# Reading a nanobody's interface with a DUF2508 protein

The starting design is a 126-residue nanobody (VHH) against a DUF2508 domain-containing protein from Moorella humiferrea. Every structure and binding outcome here is computed rather than measured.

Target sequence: MQQKGAFEGKLEQLADAIREAKEEWWAAERLFAEVTDPYLVDQAIYMMEAAERKYMYLWKLARSGEYGC

Starting design: QVQLQESGGGLVQAGGSLRLSCAASGSIFGILFSGWYRQAPGKEREFVAGIFSQGRTIYADSVKGRFTISRDNAKNTVYLQMNSLKPEDTAVYYCAVYKRRSGGSGDYPGSAARYWGQGTQVTVSS

Folding the sequences together gives this model.
Amino acid sequence: MQQKGAFEGKLEQLADAIREAKEEWWAAERLFAEVTDPYLVDQAIYMMEAAERKYMYLWKLARSGEYGC
Amino acid sequence: QVQLQESGGGLVQAGGSLRLSCAASGSIFGILFSGWYRQAPGKEREFVAGIFSQGRTIYADSVKGRFTISRDNAKNTVYLQMNSLKPEDTAVYYCAVYKRRSGGSGDYPGSAARYWGQGTQVTVSS
């Protein structure tokens, strides 16, 4: 019973992290769409790619079922 | 998979004009941004001009007023009109798009990548 509660807590933390990472990715896309300084175009693309990689990693964790217990 | 084919490069005298084309084929949905970059010998590749999916354009300061990017959506082609060319514009010009990948499951929506053409040489003689 104690193990079940800890497992559910880890699942909730992962779900929250995935949601947050997706929001950060979409925020980076909006910033890219609004970029006006040509010097920052590549920087904005790198920021989008970094946010995407974080989301990918968390989603892989969720799909693999690596939630301890 | 998207494929990009550049054309229109060549040798031109200073003050002259060239028009580059970038024809996109294959998996062309989800293009967020199309752009031109250039790389001169011994220098890093630099951004030249870009056009966003909604039509907004952006230019490097060094080419503003001389270069114009445009898009023909019916032909899936992006153009770079280069006027008042200078020797410092000499470079290999690369077309690039930033687009969403067409593969993956519904559990991995919208990942994106930058795709590059092979480049076309522009040489401006003094």

Residues are numbered sequentially along each chain, not by an antibody scheme.

The nanobody sits across a largely helical surface. Its CDR1 residue Phe33 rests on target Phe32 and Val41, while CDR2 covers the target's Val35–Thr36 loop. In the framework, Phe47 meets target Pro38 and Val41, and Tyr37 hydrogen-bonds to target Asp42. CDR3 lays Tyr98 against target Ile45 and Met48, and its Arg100, Arg101 and Arg114 form salt bridges with target Glu29, Glu52 and Asp42, respectively.

Each variant is compared with the working design, the best so far. All substitutions are in the binder.

## 1. Phe33Leu and Tyr108Val

Are Phe33Leu and Tyr108Val likely to hurt the interaction with the target?

Result: No, they are predicted to help, and both enter the working design. In CDR3, Tyr108 has no stable contact, whereas valine nestles against target Lys22, Trp25 and Tyr55. In CDR1, Leu33 keeps target Phe32 but gives up Val41, and binder Leu32 now also meets that phenylalanine. A compact hydrophobic group plausibly suits the aromatic patch, though neither substitution can be credited alone.

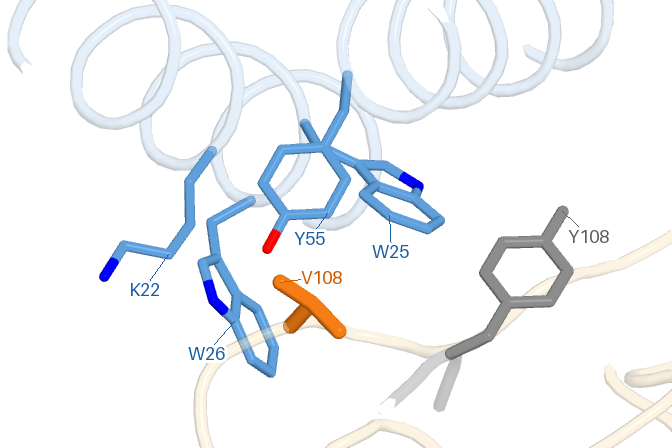
Tyr108Val (old side chain gray and overlaid on the new pose, new one orange) beside target Lys22, Trp25, Trp26 and Tyr55 (blue). Here and below, any dashes link polar atoms that lie close in one sampled model; a bond that most other predictions lack is treated as absent in the text.

## 2. Leu33Pro and Ser111Asp

What's the verdict on Leu33Pro with Ser111Asp?

Result: Very unfavourable, with much weaker predicted binding and no reliable placement. In the working design, Leu33 touches target Phe32 and CDR3's Ser111 hydrogen-bonds to target Glu52. Proline may distort CDR1, and aspartate would bring negative charge up to a glutamate.

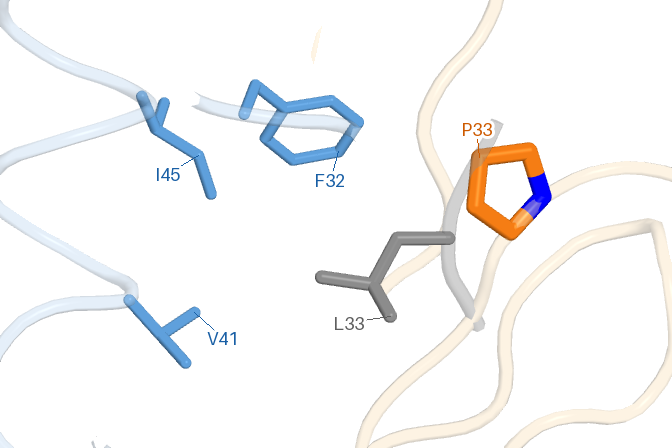
Leu33Pro, overlaid on the earlier pose, near target Phe32, Val41 and Ile45.

## 3. Leu32Phe and Arg114Ser

Does combining Leu32Phe and Arg114Ser help or hurt?

Result: It hurts predicted binding badly, leaving the pose uncertain. CDR3's Arg114 pairs with target Asp42 and lies along Ile45, and serine has neither the charge nor the reach for this. A ring replacing Leu32 might also crowd target Phe32.

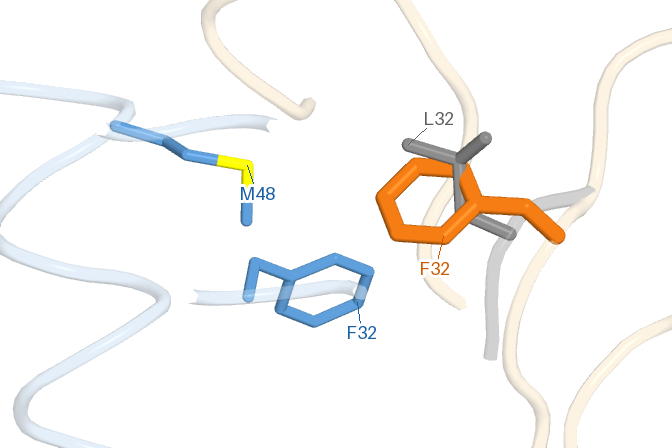
Leu32Phe, overlaid on the earlier pose, near target Phe32 and Met48.

## 4. Phe52Arg

Is Phe52Arg neutral for binding?

Result: Yes, roughly neutral in the prediction, so the working design stays. CDR2's Phe52 rests against target Phe32 and Val35. Arginine instead hydrogen-bonds to their backbone and touches target Ala33. Meanwhile, binder Arg56 loses its bonds to the target backbone and Ile58 leaves target Thr36, so gains and losses seem to cancel.

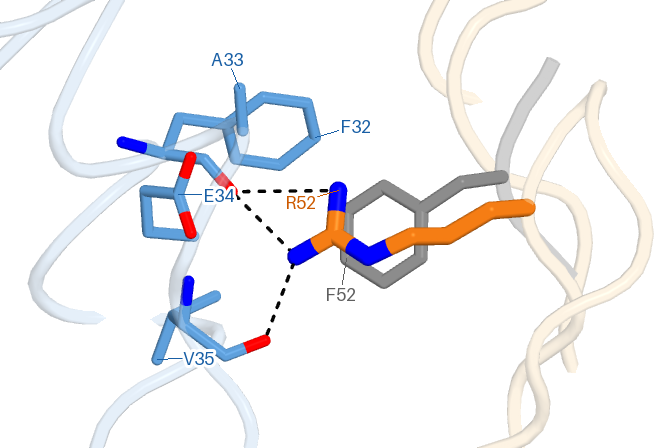
Phe52Arg beside target Phe32, Ala33, Glu34 and Val35.

## 5. Ile58Asn and Pro109Val

Are Ile58Asn and Pro109Val likely to hurt the interaction?

Result: Yes, severely by prediction, and no dependable pose emerges. CDR2's Ile58 covers target Thr36 and Pro38, while CDR3's Pro109 sits against target Trp25, Trp26 and Glu29. Asparagine puts a polar group at a hydrophobic contact, and valine lacks the ring that may hold CDR3 in shape.

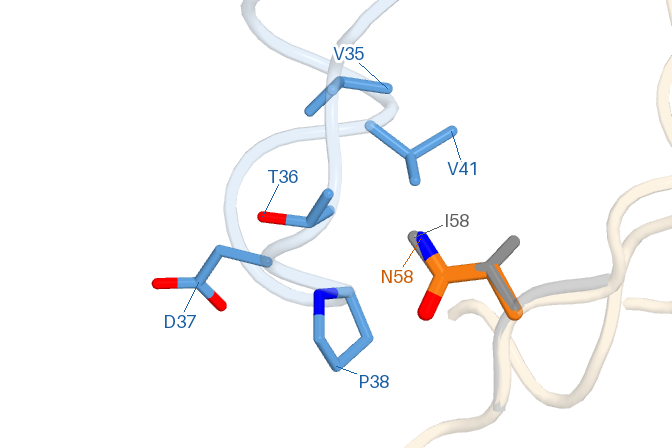
Ile58Asn, overlaid on the earlier pose, near target Val35, Thr36 and Pro38.

## 6. Ser111Gly and Arg114Glu

What's the verdict on Ser111Gly with Arg114Glu?

Result: Strongly unfavourable for predicted binding, with no settled pose. Glycine removes the hydroxyl that can bond to target Glu52, and glutamate reverses the charge facing target Asp42. Either could be costly on this acidic surface.

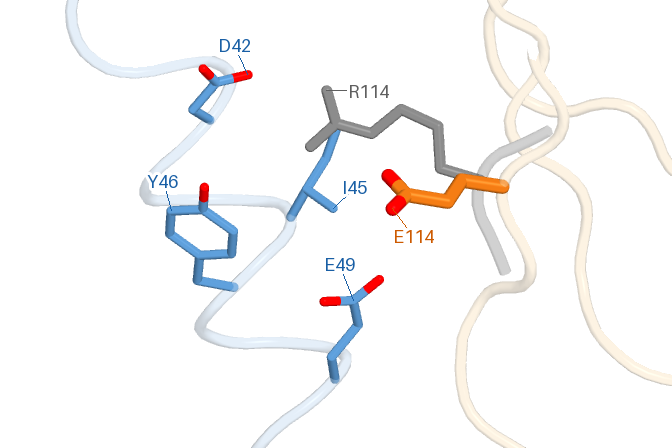
Arg114Glu, overlaid on the earlier pose, near target Asp42, Ile45 and Glu49.

## 7. Leu33Ile and Pro109Ser

Do Leu33Ile and Pro109Ser help or hurt?

Result: They hurt greatly in the model, which cannot place the binder with confidence. Serine offers the target's tryptophans less nonpolar surface than proline does. Isoleucine looks milder, but its branching near the backbone could alter the fit against target Phe32.

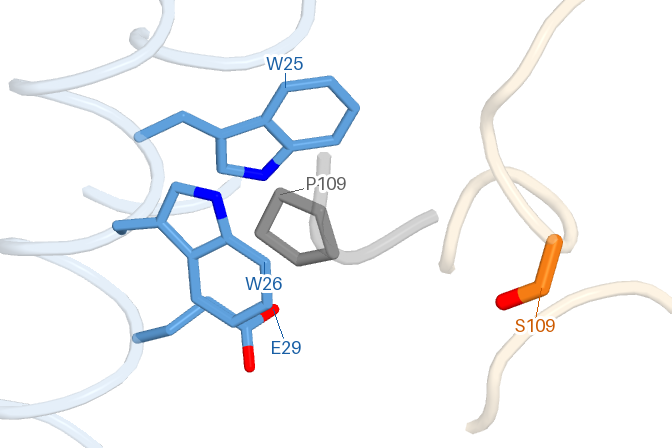
Pro109Ser, overlaid on the earlier pose, near target Trp25, Trp26 and Glu29.

## 8. Arg56Val and Arg114Tyr

Is Arg56Val with Arg114Tyr a neutral change?

Result: No, it is predicted to be highly detrimental, and the pose is unresolved. Valine's side chain cannot make the hydrogen bonds from CDR2's Arg56 to the backbone of target Ala33 and Val35. Tyrosine might cover target Ile45 but cannot form a salt bridge with Asp42.

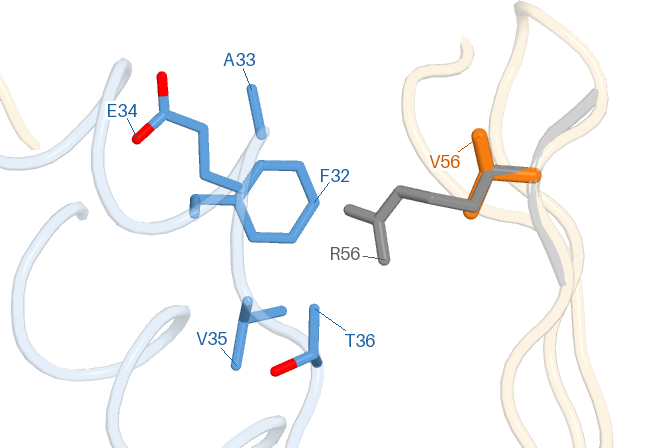
Arg56Val, overlaid on the earlier pose, near target Ala33, Glu34 and Val35.

## 9. Ser111Leu

Is Ser111Leu likely to hurt the interaction?

Result: Yes, predicted binding weakens. Leucine trades the hydrogen bond to target Glu52 for packing against Glu52 and Met56, and binder Arg100 gains a salt bridge to that glutamate. However, binder Asp107 and Pro109 lose target Trp26, and Val108 loses target Lys22. The bulkier residue appears to displace the loop.

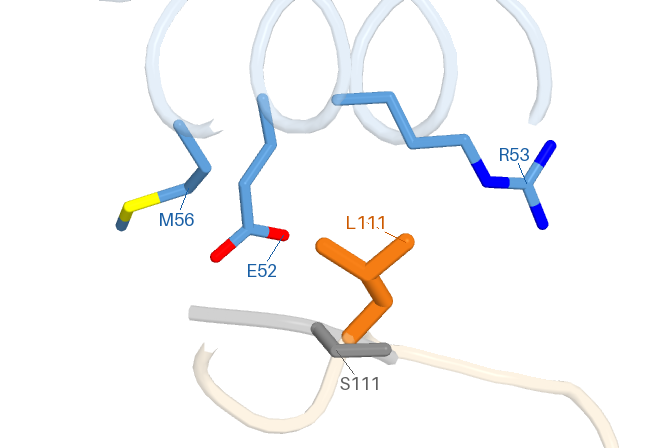
Ser111Leu, with the old binder overlaid on the new pose, near target Glu52, Arg53 and Met56.

## 10. Val108Ile

What's the verdict on Val108Ile?

Result: Unfavourable, with weaker predicted binding. Valine fits against target Lys22, Trp25 and Tyr55, but isoleucine only grazes target Tyr55 and Trp59. Binder Asp107 and Pro109 leave target Trp26, and Pro109 also leaves Glu29, although Arg56 picks up target Glu34. One extra carbon seems too much, consistent with tyrosine's lack of contact here.

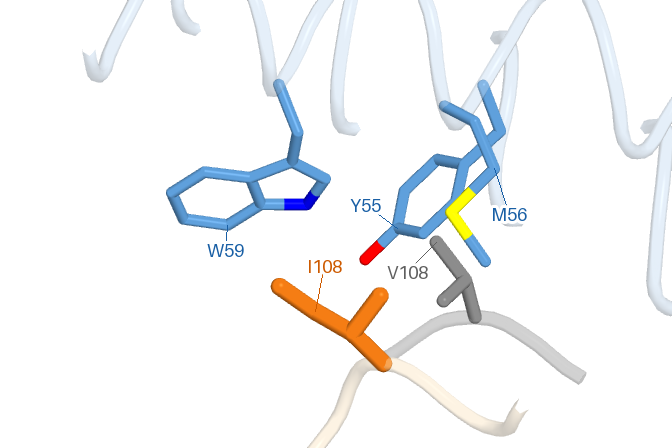
Val108Ile, with the old binder overlaid on the new pose, near target Tyr55, Met56 and Trp59.

## 11. Ala112Asn

Does Ala112Asn help or hurt?

Result: It hurts predicted binding. The backbone of CDR3's Ala112 hydrogen-bonds to target Glu52, while asparagine holds no lasting contact. Binder Asp107 loses target Trp26, and Val108 loses target Lys22 and Trp25, despite new CDR2 contacts with target Glu34 and Val35. Asparagine probably changes the loop's shape.

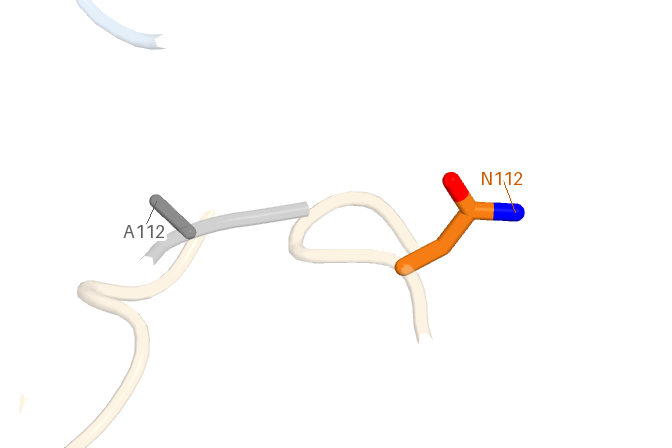
Ala112Asn, with the old binder overlaid on the new pose and no target residue close enough to draw.

## 12. Leu33Gln and Gly110Arg

Is Leu33Gln with Gly110Arg neutral?

Result: No, predicted binding falls sharply and no convincing pose remains. Glutamine brings a polar amide to target Phe32. CDR3's Gly110 only brushes target Trp25, but arginine may not fit the space or backbone shape that glycine allows.

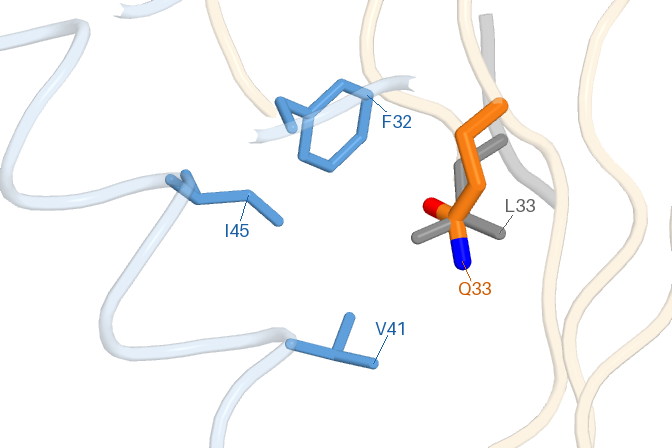
Leu33Gln near target Phe32, Val41 and Ile45.

## 13. Asp107Gly

Is Asp107Gly likely to hurt the interaction?

Result: Yes, the prediction is weaker binding. CDR3's Asp107 bonds to target Trp26 through its backbone, and glycine keeps no regular contact. Glycine has the same backbone groups, so added flexibility is a plausible cause.

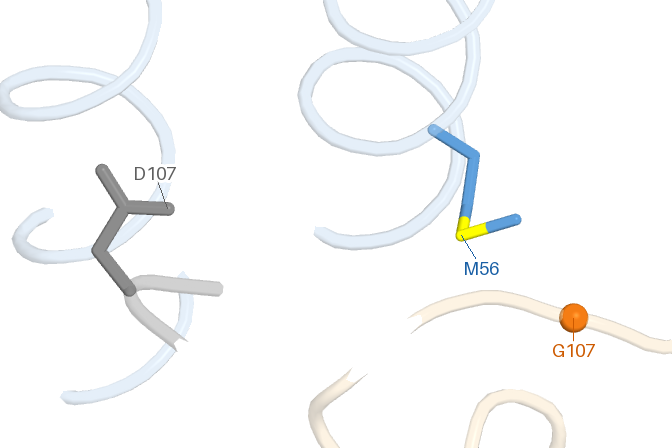
Asp107Gly, with the old binder overlaid on the new pose, near target Met56.

## 14. Arg101Pro and Gly110Asn

What's the verdict on Arg101Pro with Gly110Asn?

Result: Very unfavourable for predicted binding. Proline reduces Arg101's salt bridge with target Glu52 to simple packing, and Asn110 loses glycine's light touch on target Trp25. Binder Asp107 and Val108 let go of target Trp26, Lys22 and Trp25. Pro109 gains target Met56 and Arg56 gains target Glu34, apparently too little to offset a shifted CDR3.

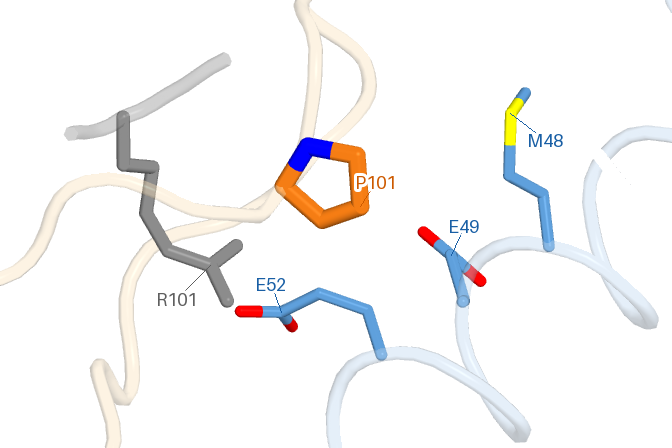
Arg101Pro, with the old binder overlaid on the new pose, near target Met48, Glu49 and Glu52.

## 15. Leu32Tyr and Pro109Trp

Do Leu32Tyr and Pro109Trp help or hurt?

Result: They hurt heavily in the prediction, and the placement becomes unreliable. Leu32 already meets target Phe32, and Pro109 already meets target Trp25 and Trp26. Larger aromatic side chains may overfill either site.

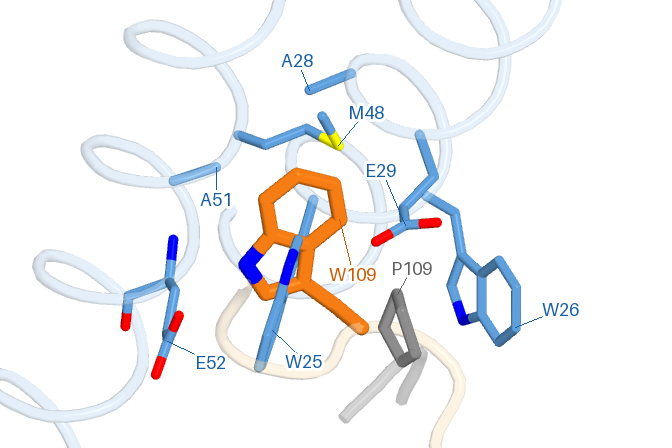
Pro109Trp, overlaid on the earlier pose, near target Trp25, Trp26 and Glu29.

## 16. Ile58Phe and Tyr59Glu

Is Ile58Phe with Tyr59Glu neutral?

Result: No, it is computed to be very detrimental, with no trustworthy pose. Phenylalanine may be too broad for Ile58's place on target Thr36 and Pro38. Neighbouring binder Tyr59 only skims Pro38, but glutamate would add negative charge near an acidic stretch of the target.

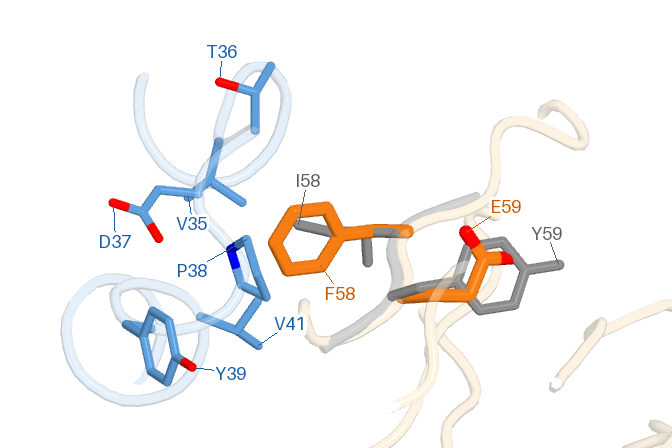
Ile58Phe and Tyr59Glu, overlaid on the earlier pose, near target Thr36, Asp37 and Pro38.

## 17. Ile28Thr and Gln54Glu

Are Ile28Thr and Gln54Glu likely to hurt the interaction?

Result: No, they are predicted to help, and both join the working design. Position 28 in CDR1 has no persistent target contact before or after. In CDR2, Gln54 has none either, and glutamate just reaches target Ala33. These contacts do not explain the gain.

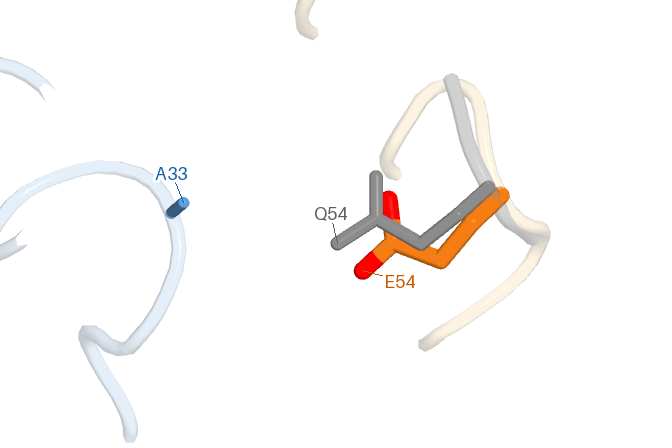
Gln54Glu near target Ala33.

## 18. Phe52Asn and Ser111Pro

What's the verdict on Phe52Asn with Ser111Pro?

Result: Strongly unfavourable for predicted binding, with the pose in doubt. Asparagine may be too short to cover target Phe32 and Val35 as phenylalanine does, or to reach their backbone as arginine does. Proline removes Ser111's capacity to bond to target Glu52 and constrains CDR3.

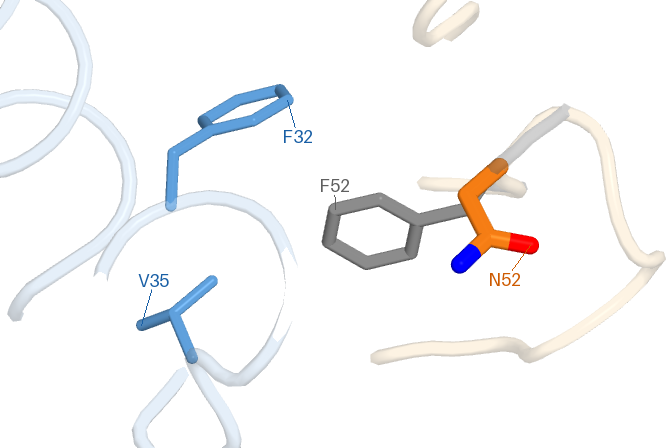
Phe52Asn, overlaid on the earlier pose, near target Phe32 and Val35.

## 19. Tyr98Phe

Does Tyr98Phe help or hurt?

Result: It helps predicted binding and is carried forward. Both rings at this CDR3 position lie against target Phe32, Ile45 and Met48. With the contacts unchanged, the likely benefit is removing a polar hydroxyl from a hydrophobic patch.

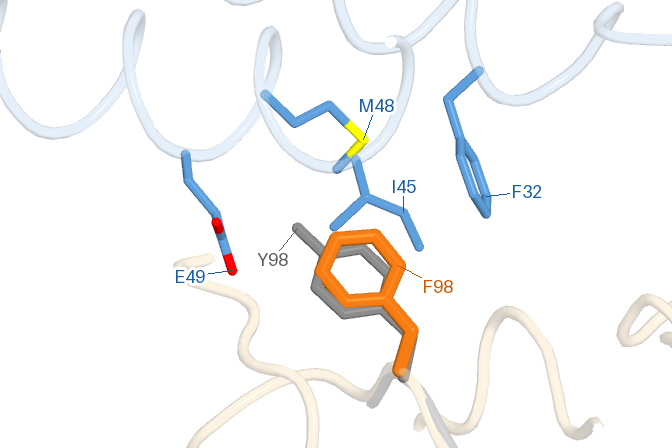
Tyr98Phe beside target Phe32, Ile45, Met48 and Glu49.

## What this target wants from a binder

The best design is variant 19, carrying Ile28Thr, Phe33Leu, Gln54Glu, Tyr98Phe and Tyr108Val. It has a confidently modelled interface and is predicted to bind far better than the start.

Final design: QVQLQESGGGLVQAGGSLRLSCAASGSTFGILLSGWYRQAPGKEREFVAGIFSEGRTIYADSVKGRFTISRDNAKNTVYLQMNSLKPEDTAVYYCAVFKRRSGGSGDVPGSAARYWGQGTQVTVSS

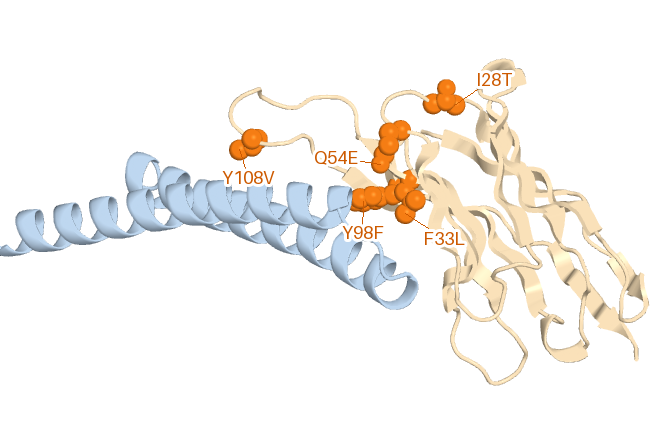
The final complex, with the target pale blue, the binder pale orange and the side chains that differ from the start as orange spheres.

The predictions favor hydrophobic cover for target Phe32, supplied by binder Leu32, Leu33, Phe52 and Phe98, with phenylalanine preferred to tyrosine at 98. Arginine is tolerated at 52. Binder Ile58 and Phe47 cover target Pro38, while Arg56 bonds to the nearby target backbone.

Around target Trp25 and Trp26, they favor a compact CDR3 with valine at 108, proline at 109, glycine at 110 and alanine at 112, plus Asp107 for its backbone bond. The target's acids are met by positive charges or hydrogen-bond donors: binder Arg114 and Tyr37 at Asp42, Arg100 at Glu29, and Ser111 at Glu52. Binder Tyr37, Phe47 and Arg100 are never varied, and the support for positions 32, 33, 56, 58, 109, 110 and 114 comes from paired substitutions.

The single substitutions argue against extra bulk at binder positions 108, 111 and 112, and against glycine at 107. Less directly, the pairs argue against replacing Pro109 or Arg114, putting polar groups at 33 or 58, and setting negative charge opposite target Asp42 or Glu52.